# Designing a minibinder for a helix-turn-helix regulator

The target is a helix-turn-helix transcriptional regulator from Mycobacteriales, or possibly one domain of it: MPVPEASLSPQQRKERKMRRDAVGAAIRRARESANMTQDELADASGLSRPSIARIELGTSGVQIDRLFELADAMSTTPSALLADAERELARHNRP

The starting design is a 64-residue minibinder: MTIEDLTAEQLIRLLMEIKPPASEDWLKGLSAEDLRDIAREAIEQSEEWGPEEVEEAIRRIAAA

Predicted structure:
């Protein structure tokens, strides 16, 4: 069973939220750059529209297989999406 | 009144307050059931939105 988020330390919860937010924002930026609506991305990727909304909002993480499917649909790569997310995370973590 | 009582339109308004990057365009077309689940998840993960903040927002939204 997955570990409930409530059982994580406050710092662990914050870090997971920051990662989900950064990845979700990277996916949203890539979708908008591809001139796609969330409905169009759902159709092209095979994910459900609610799943895409959750991912972009950062309320749900994205499984690696799904990340590949999203990247393919947007004509980009998982590495490009993750690099964008890591850039955002590095900005928030600079001392 | 609780999150269970809100319509889809009301749930969208709640989500726009909880996750400001969210907009009506992103959420339009989702079922009330899906929107309620997403809102519940967002509230659970929020450090800013405790029970009192949620209850007050729901009352405000339902009264509009």

The site is mostly helical and rich in arginine. The target's R20, R28, R49 and R54 offer positive charges and hydrogen-bond donors on long side chains that also serve as packing surfaces. Its P50, L57 and T59 provide further surface for nonpolar contact.

The starting binder meets this site with a long loop and its second helix. In the loop, K19 pairs with target D21, W26 lies against target R28, Q38 and L57, and L30 rests on target R49 and P50. Along the helix, D34 meets target P50, I38 and E41 engage target R54, and Q45 reaches target R20 and T59.

All structures and binding outcomes here are computed predictions, with no measurements behind them. Each round makes one or more swaps in the baseline, the best design so far, and is judged against it.

## Round 1: P21A, E44A and S46D

Together, these swaps are predicted to improve binding. None of the original residues has a steady contact with the target. Afterward, binder D46 lies against target K17, binder A21 grazes target R28, and binder A44 remains out of contact. An acid beside a lysine is a plausible source of the gain, but the effects cannot be separated. All three swaps enter the baseline.

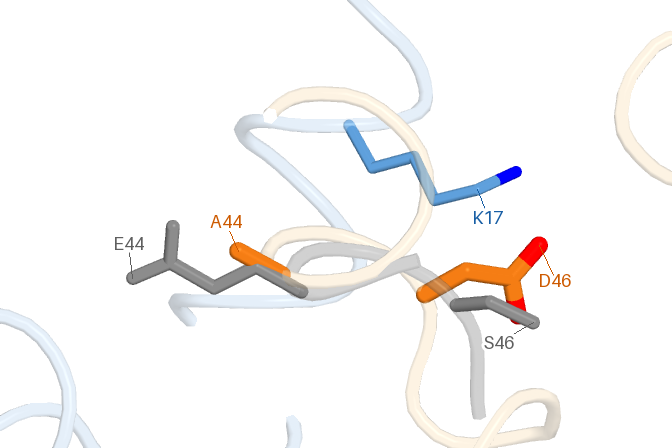
S46D and E44A are shown with target K17, with old side chains in gray, new ones in orange and the target residue in blue. Only one of the repeated predictions is pictured each time, with dashes for its possible hydrogen bonds; a bond that most other predictions lack is treated as absent in the text.

## Round 2: A42L

Leucine at binder position 42 is predicted to impair binding. It packs against target T59, which the alanine only brushes, and new contacts with target R49 and A53 appear elsewhere. However, binder K19 loses its hydrogen bond to the backbone of target L57, and binder L30 leaves target P50. The added bulk may shift how the binder sits, and alanine stays.

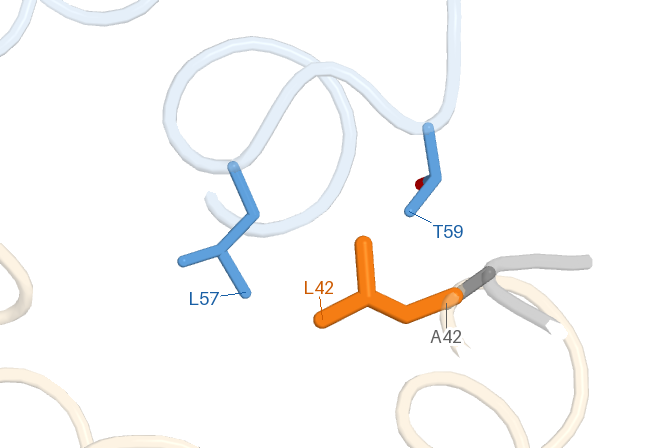
A42L is shown with target L57 and T59.

## Round 3: W26F, L30M and I38T

This combination is a poorer predicted binder and is set aside. Binder F26 keeps target Q38 and packs against D39, R49, I52 and A53, but gives up the tryptophan's contacts with target R28, E56 and L57 and its backbone hydrogen bond to R49. Binder M30 keeps target P50 while trading R49 for A53, and binder T38 adds a hydrogen bond to target R54. The new contacts apparently do not make up for the old, though no single swap can be blamed.

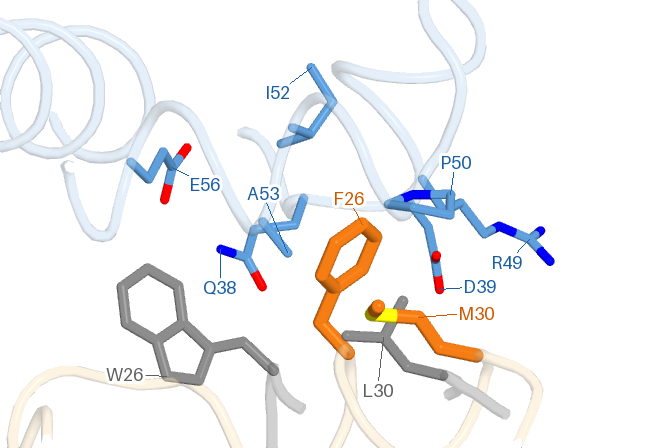
W26F and L30M are shown with target Q38, D39, R49, P50, I52, A53 and E56.

## Round 4: D37L

Predicted binding is greatly reduced when leucine replaces D37 in the binder's second helix. Both side chains make only glancing contact with target R54, so the contacts do not explain the loss. The aspartate may contribute longer-range attraction to this basic site, and it is retained.

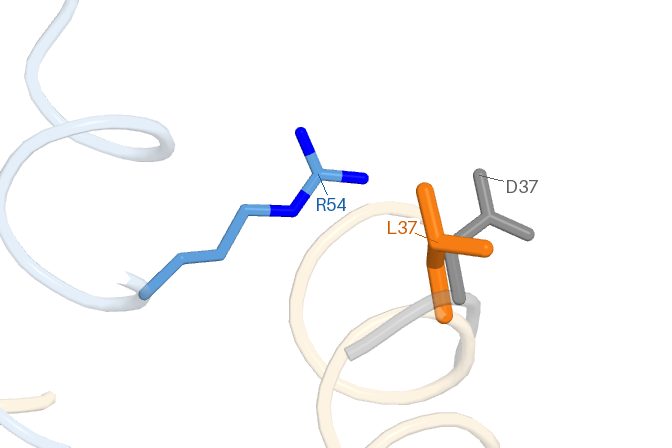
D37L is shown with target R54.

## Round 5: E47W

Tryptophan at this loop position is predicted to diminish binding. Binder E47 forms a salt bridge with target R13, whereas the tryptophan lies against target K14 and K17. Elsewhere, the backbone of binder A21 gains a hydrogen bond to target R28, and binder W26 reaches target A53. The charge pair seems to be worth more than these additions, and the swap is dropped.

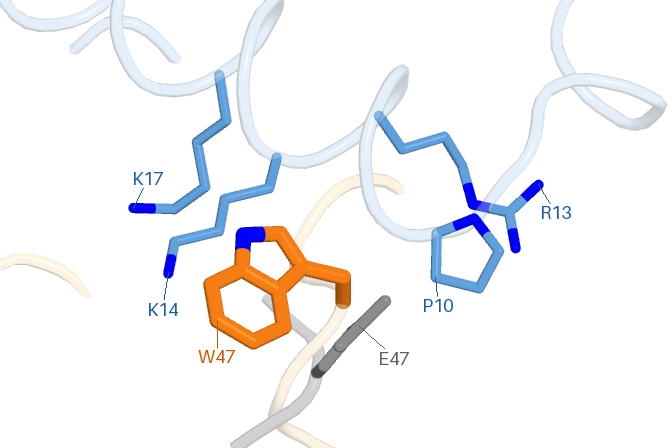
E47W is shown with target P10, R13, K14 and K17.

## Round 6: I38S

The serine variant is a far poorer predicted binder. In the baseline, binder I38 packs against target R54, but with serine the complex has no reliable predicted arrangement. A small hydroxyl side chain probably cannot replace the nonpolar surface that isoleucine presents to the arginine. Isoleucine stays.

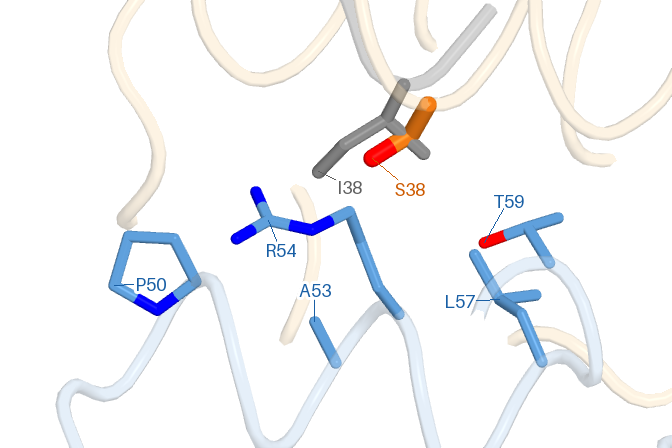
I38S is shown with target P50, A53, R54, L57 and T59.

## Round 7: K19L

This swap is predicted to impair binding severely and is not kept. Despite lying near the like charge of target K17, binder K19 forms a salt bridge with target D21, packs against target L57 and hydrogen-bonds to that residue's backbone. The leucine variant cannot be placed on the target with confidence. Leucine could supply packing but neither polar interaction, which suggests that the lysine's charged tip is important.

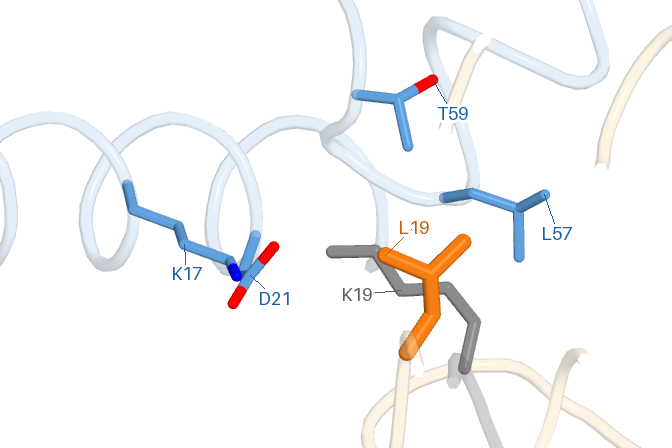
K19L is shown with target K17, D21, L57 and T59.

## Round 8: L30W, D34G and I38N

With these three swaps, predicted binding is sharply reduced. The original residues cover target R49, P50 and R54, and the variant has no dependable binding geometry. Tryptophan may crowd the loop, glycine may loosen the helix, and asparagine removes nonpolar surface, but their shares in the loss are unknown. The baseline stands.

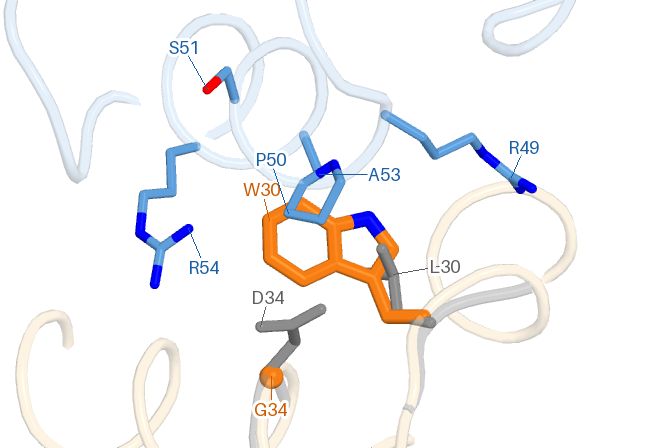
L30W and D34G, laid onto the earlier design's pose, are shown with target R49, P50, S51, A53 and R54.

## Round 9: A21E, L27F and D34N

This set is predicted to diminish binding. Binder E21 lacks the alanine's light touch on target R28, so the added acid finds no steady partner. Binder F27 packs against target L57, where leucine only skims L57 and R49. Binder N34 still meets target P50 but carries no charge. The contacts reveal no clear cause, and none of the swaps is carried forward.

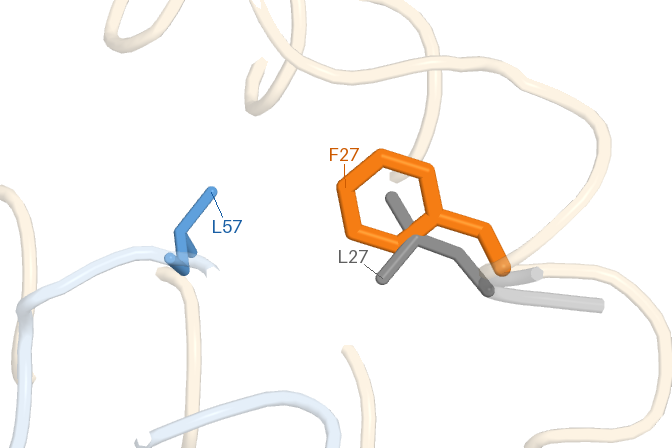
L27F is shown with target L57.

## Round 10: G29A

Adding a methyl group at binder position 29 gives a poorer predicted binder. The alanine makes fuller contact with target R49 than glycine does. Meanwhile, binder W26 gains target A53 but loses its packing against target R28 and its backbone hydrogen bond to R49. Glycine may permit a loop shape that alanine disfavors, and it remains in the baseline.

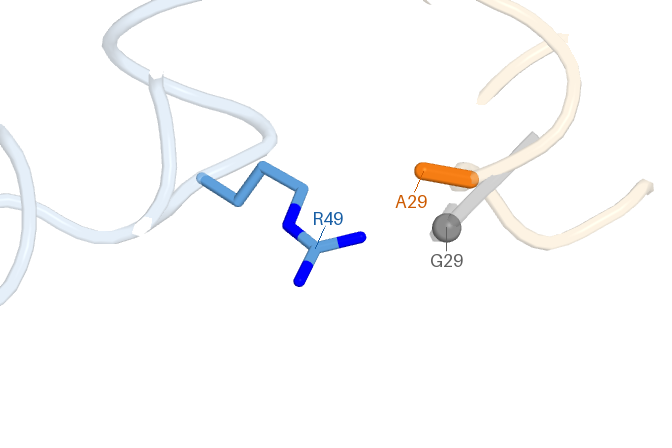
G29A is shown with target R49.

## Round 11: I38E

Glutamate at binder position 38 is predicted to diminish binding greatly, and the swap is discarded. An acid could in principle pair with target R54, against which the isoleucine rests, but no trustworthy model of the complex emerges. As with serine, the likely lesson is that this position needs nonpolar packing. Binder E41 already supplies a salt bridge to that arginine.

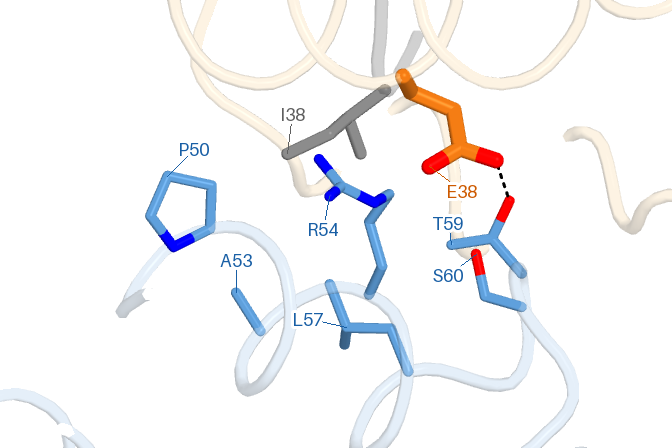
I38E is shown with target P50, A53, R54, L57, T59 and S60.

## Round 12: Q45Y

The tyrosine variant is a much poorer predicted binder. Binder Q45 hydrogen-bonds to target R20 and to the backbone of target T59, and also packs against T59. With tyrosine, the binder's placement becomes uncertain. A glutamine amide can donate and accept hydrogen bonds in a compact space, a geometry that a large ring probably cannot reproduce. Glutamine is retained.

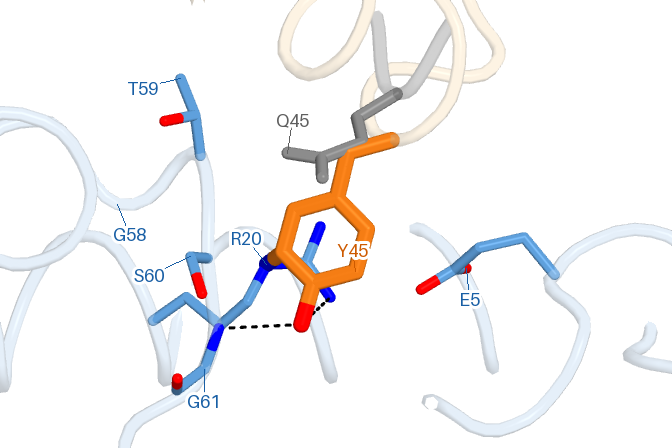
Q45Y is shown with target E5, R20, G58, T59, S60 and G61.

## Round 13: A21S

Predicted binding is essentially unchanged by serine at binder position 21. Like alanine, it only grazes target R28, and an added contact between binder W26 and target A53 brings no evident benefit. Either small side chain appears acceptable, and the baseline keeps alanine.

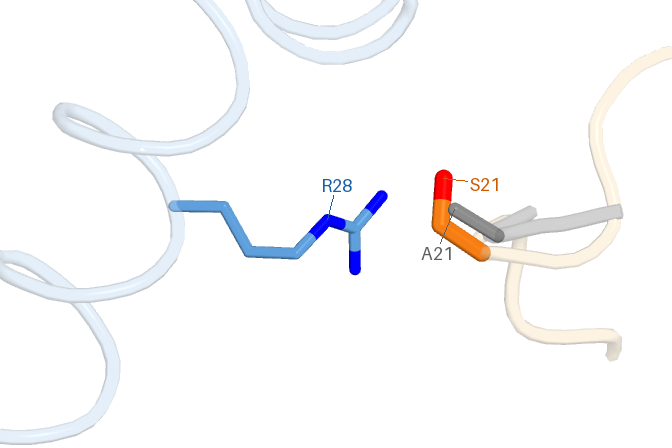
A21S is shown with target R28.

## Round 14: E47D

Shortening the acid at binder position 47 is predicted to boost binding. Both glutamate and aspartate form a salt bridge with target R13, so the contacts alone do not account for the gain. With one fewer rotatable bond, aspartate may give up less freedom in making the pair, while preserving the charge that tryptophan removes. E47D joins the baseline.

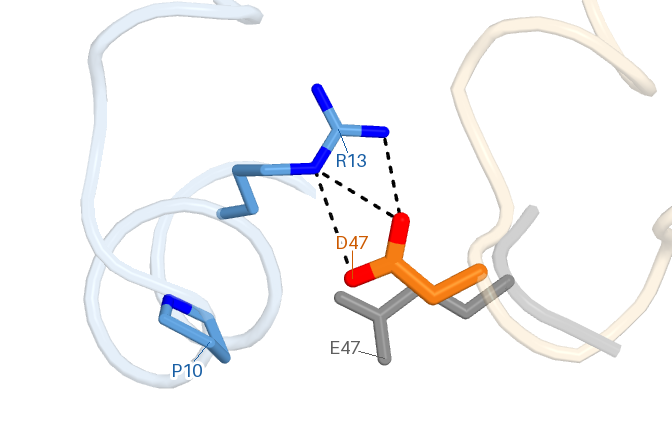
E47D is shown with target P10 and R13.

## Round 15: W26Q

Glutamine at binder position 26 is predicted to improve binding greatly. The tryptophan packs against target R28, Q38 and L57. Glutamine gives up the last two, keeps the R28 packing and the backbone hydrogen bond to target R49, and adds hydrogen bonds to target R28 and E56. Binder S23 and the backbone of binder A21 also gain hydrogen bonds to target R28.

The slimmer amide appears to suit these charged neighbors and let the loop gather around the arginine. Phenylalanine, tried with other swaps in round 3, offers no such polar group. W26Q is carried forward.

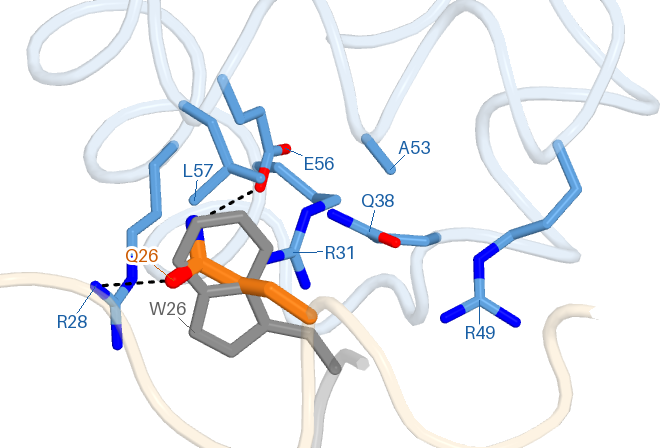
W26Q is shown with target R28, R31, Q38, R49, A53, E56 and L57.

## Round 16: A42L

On the updated baseline, this swap is again predicted to impair binding. Leucine once more turns a light touch on target T59 into packing, but now binder D46 loses target K17 and binder D47 loses its salt bridge with target R13. In both backgrounds, a local gain comes with losses elsewhere, suggesting that there is little room for bulk. Alanine stays.

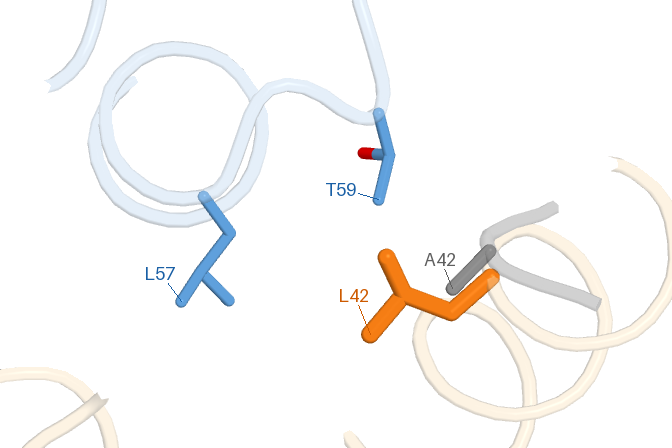
A42L is shown with target L57 and T59.

## Round 17: L30Q

Predicted binding is much reduced with glutamine at binder position 30. Leucine rests on target R49 and P50, whereas glutamine keeps only R49. The backbone hydrogen bond from binder Q26 to target R49 also disappears. Nonpolar contact with the proline ring probably helps to seat the whole loop, and the baseline keeps leucine.

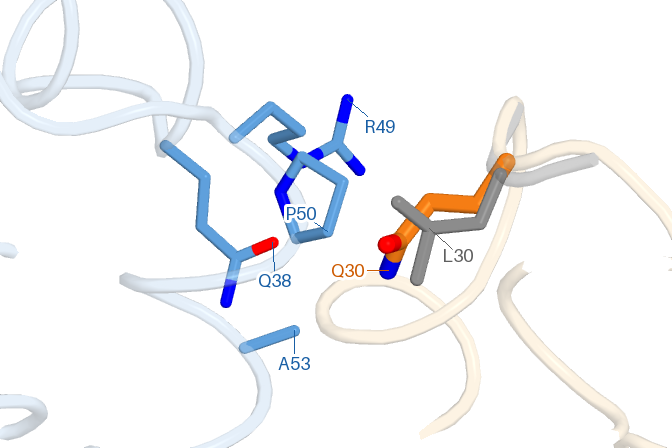
L30Q is shown with target Q38, R49, P50 and A53.

## The final design

The best design overall is the baseline established in round 15: MTIEDLTAEQLIRLLMEIKPAASEDQLKGLSAEDLRDIAREAIAQDDEWGPEEVEEAIRRIAAA

It carries P21A, W26Q, E44A, S46D and E47D. It is a far better predicted binder than the starting design, and its interface is modelled with confidence.

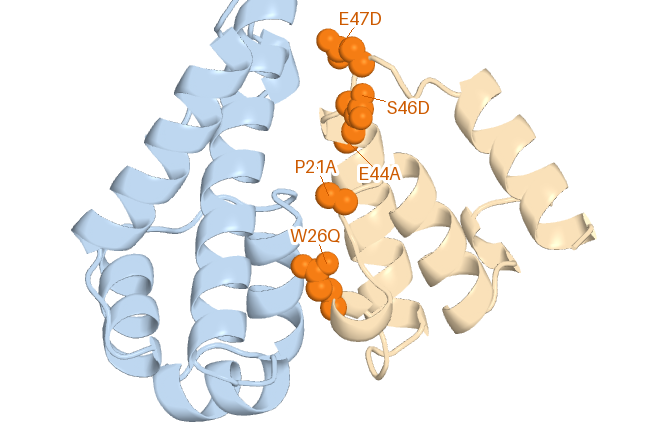
The whole final complex is shown with the target in pale blue, the binder in pale orange and the side chains that differ from the start as orange spheres.

## What this target wants from a binder

The predictions favor well-placed polar groups opposite the target's charges. Glutamine at binder position 26 links target R28 and E56, with further bonds to R28 from binder S23 and the backbone of a small residue at 21. Lysine at binder 19 serves target D21 and L57, while glutamine at binder 45 serves target R20 and T59. Binder 47 does best with an acid facing target R13, aspartate ahead of glutamate. Binder D37 is worth keeping despite its slight contact. Binder E41 and D46 meet target R54 and K17, respectively, though neither is tested alone.

The predictions also favor aliphatic side chains at two binder positions: leucine at 30 against target R49 and P50, and isoleucine at 38 against target R54. They disfavor polar replacements there, added bulk at binder G29 or A42, leucine in place of the charges at 19 or 37, and aromatic rings at 45 or 47. On this surface, extra packing tends to be a poor trade for predicted binding when it costs an existing hydrogen bond or salt bridge.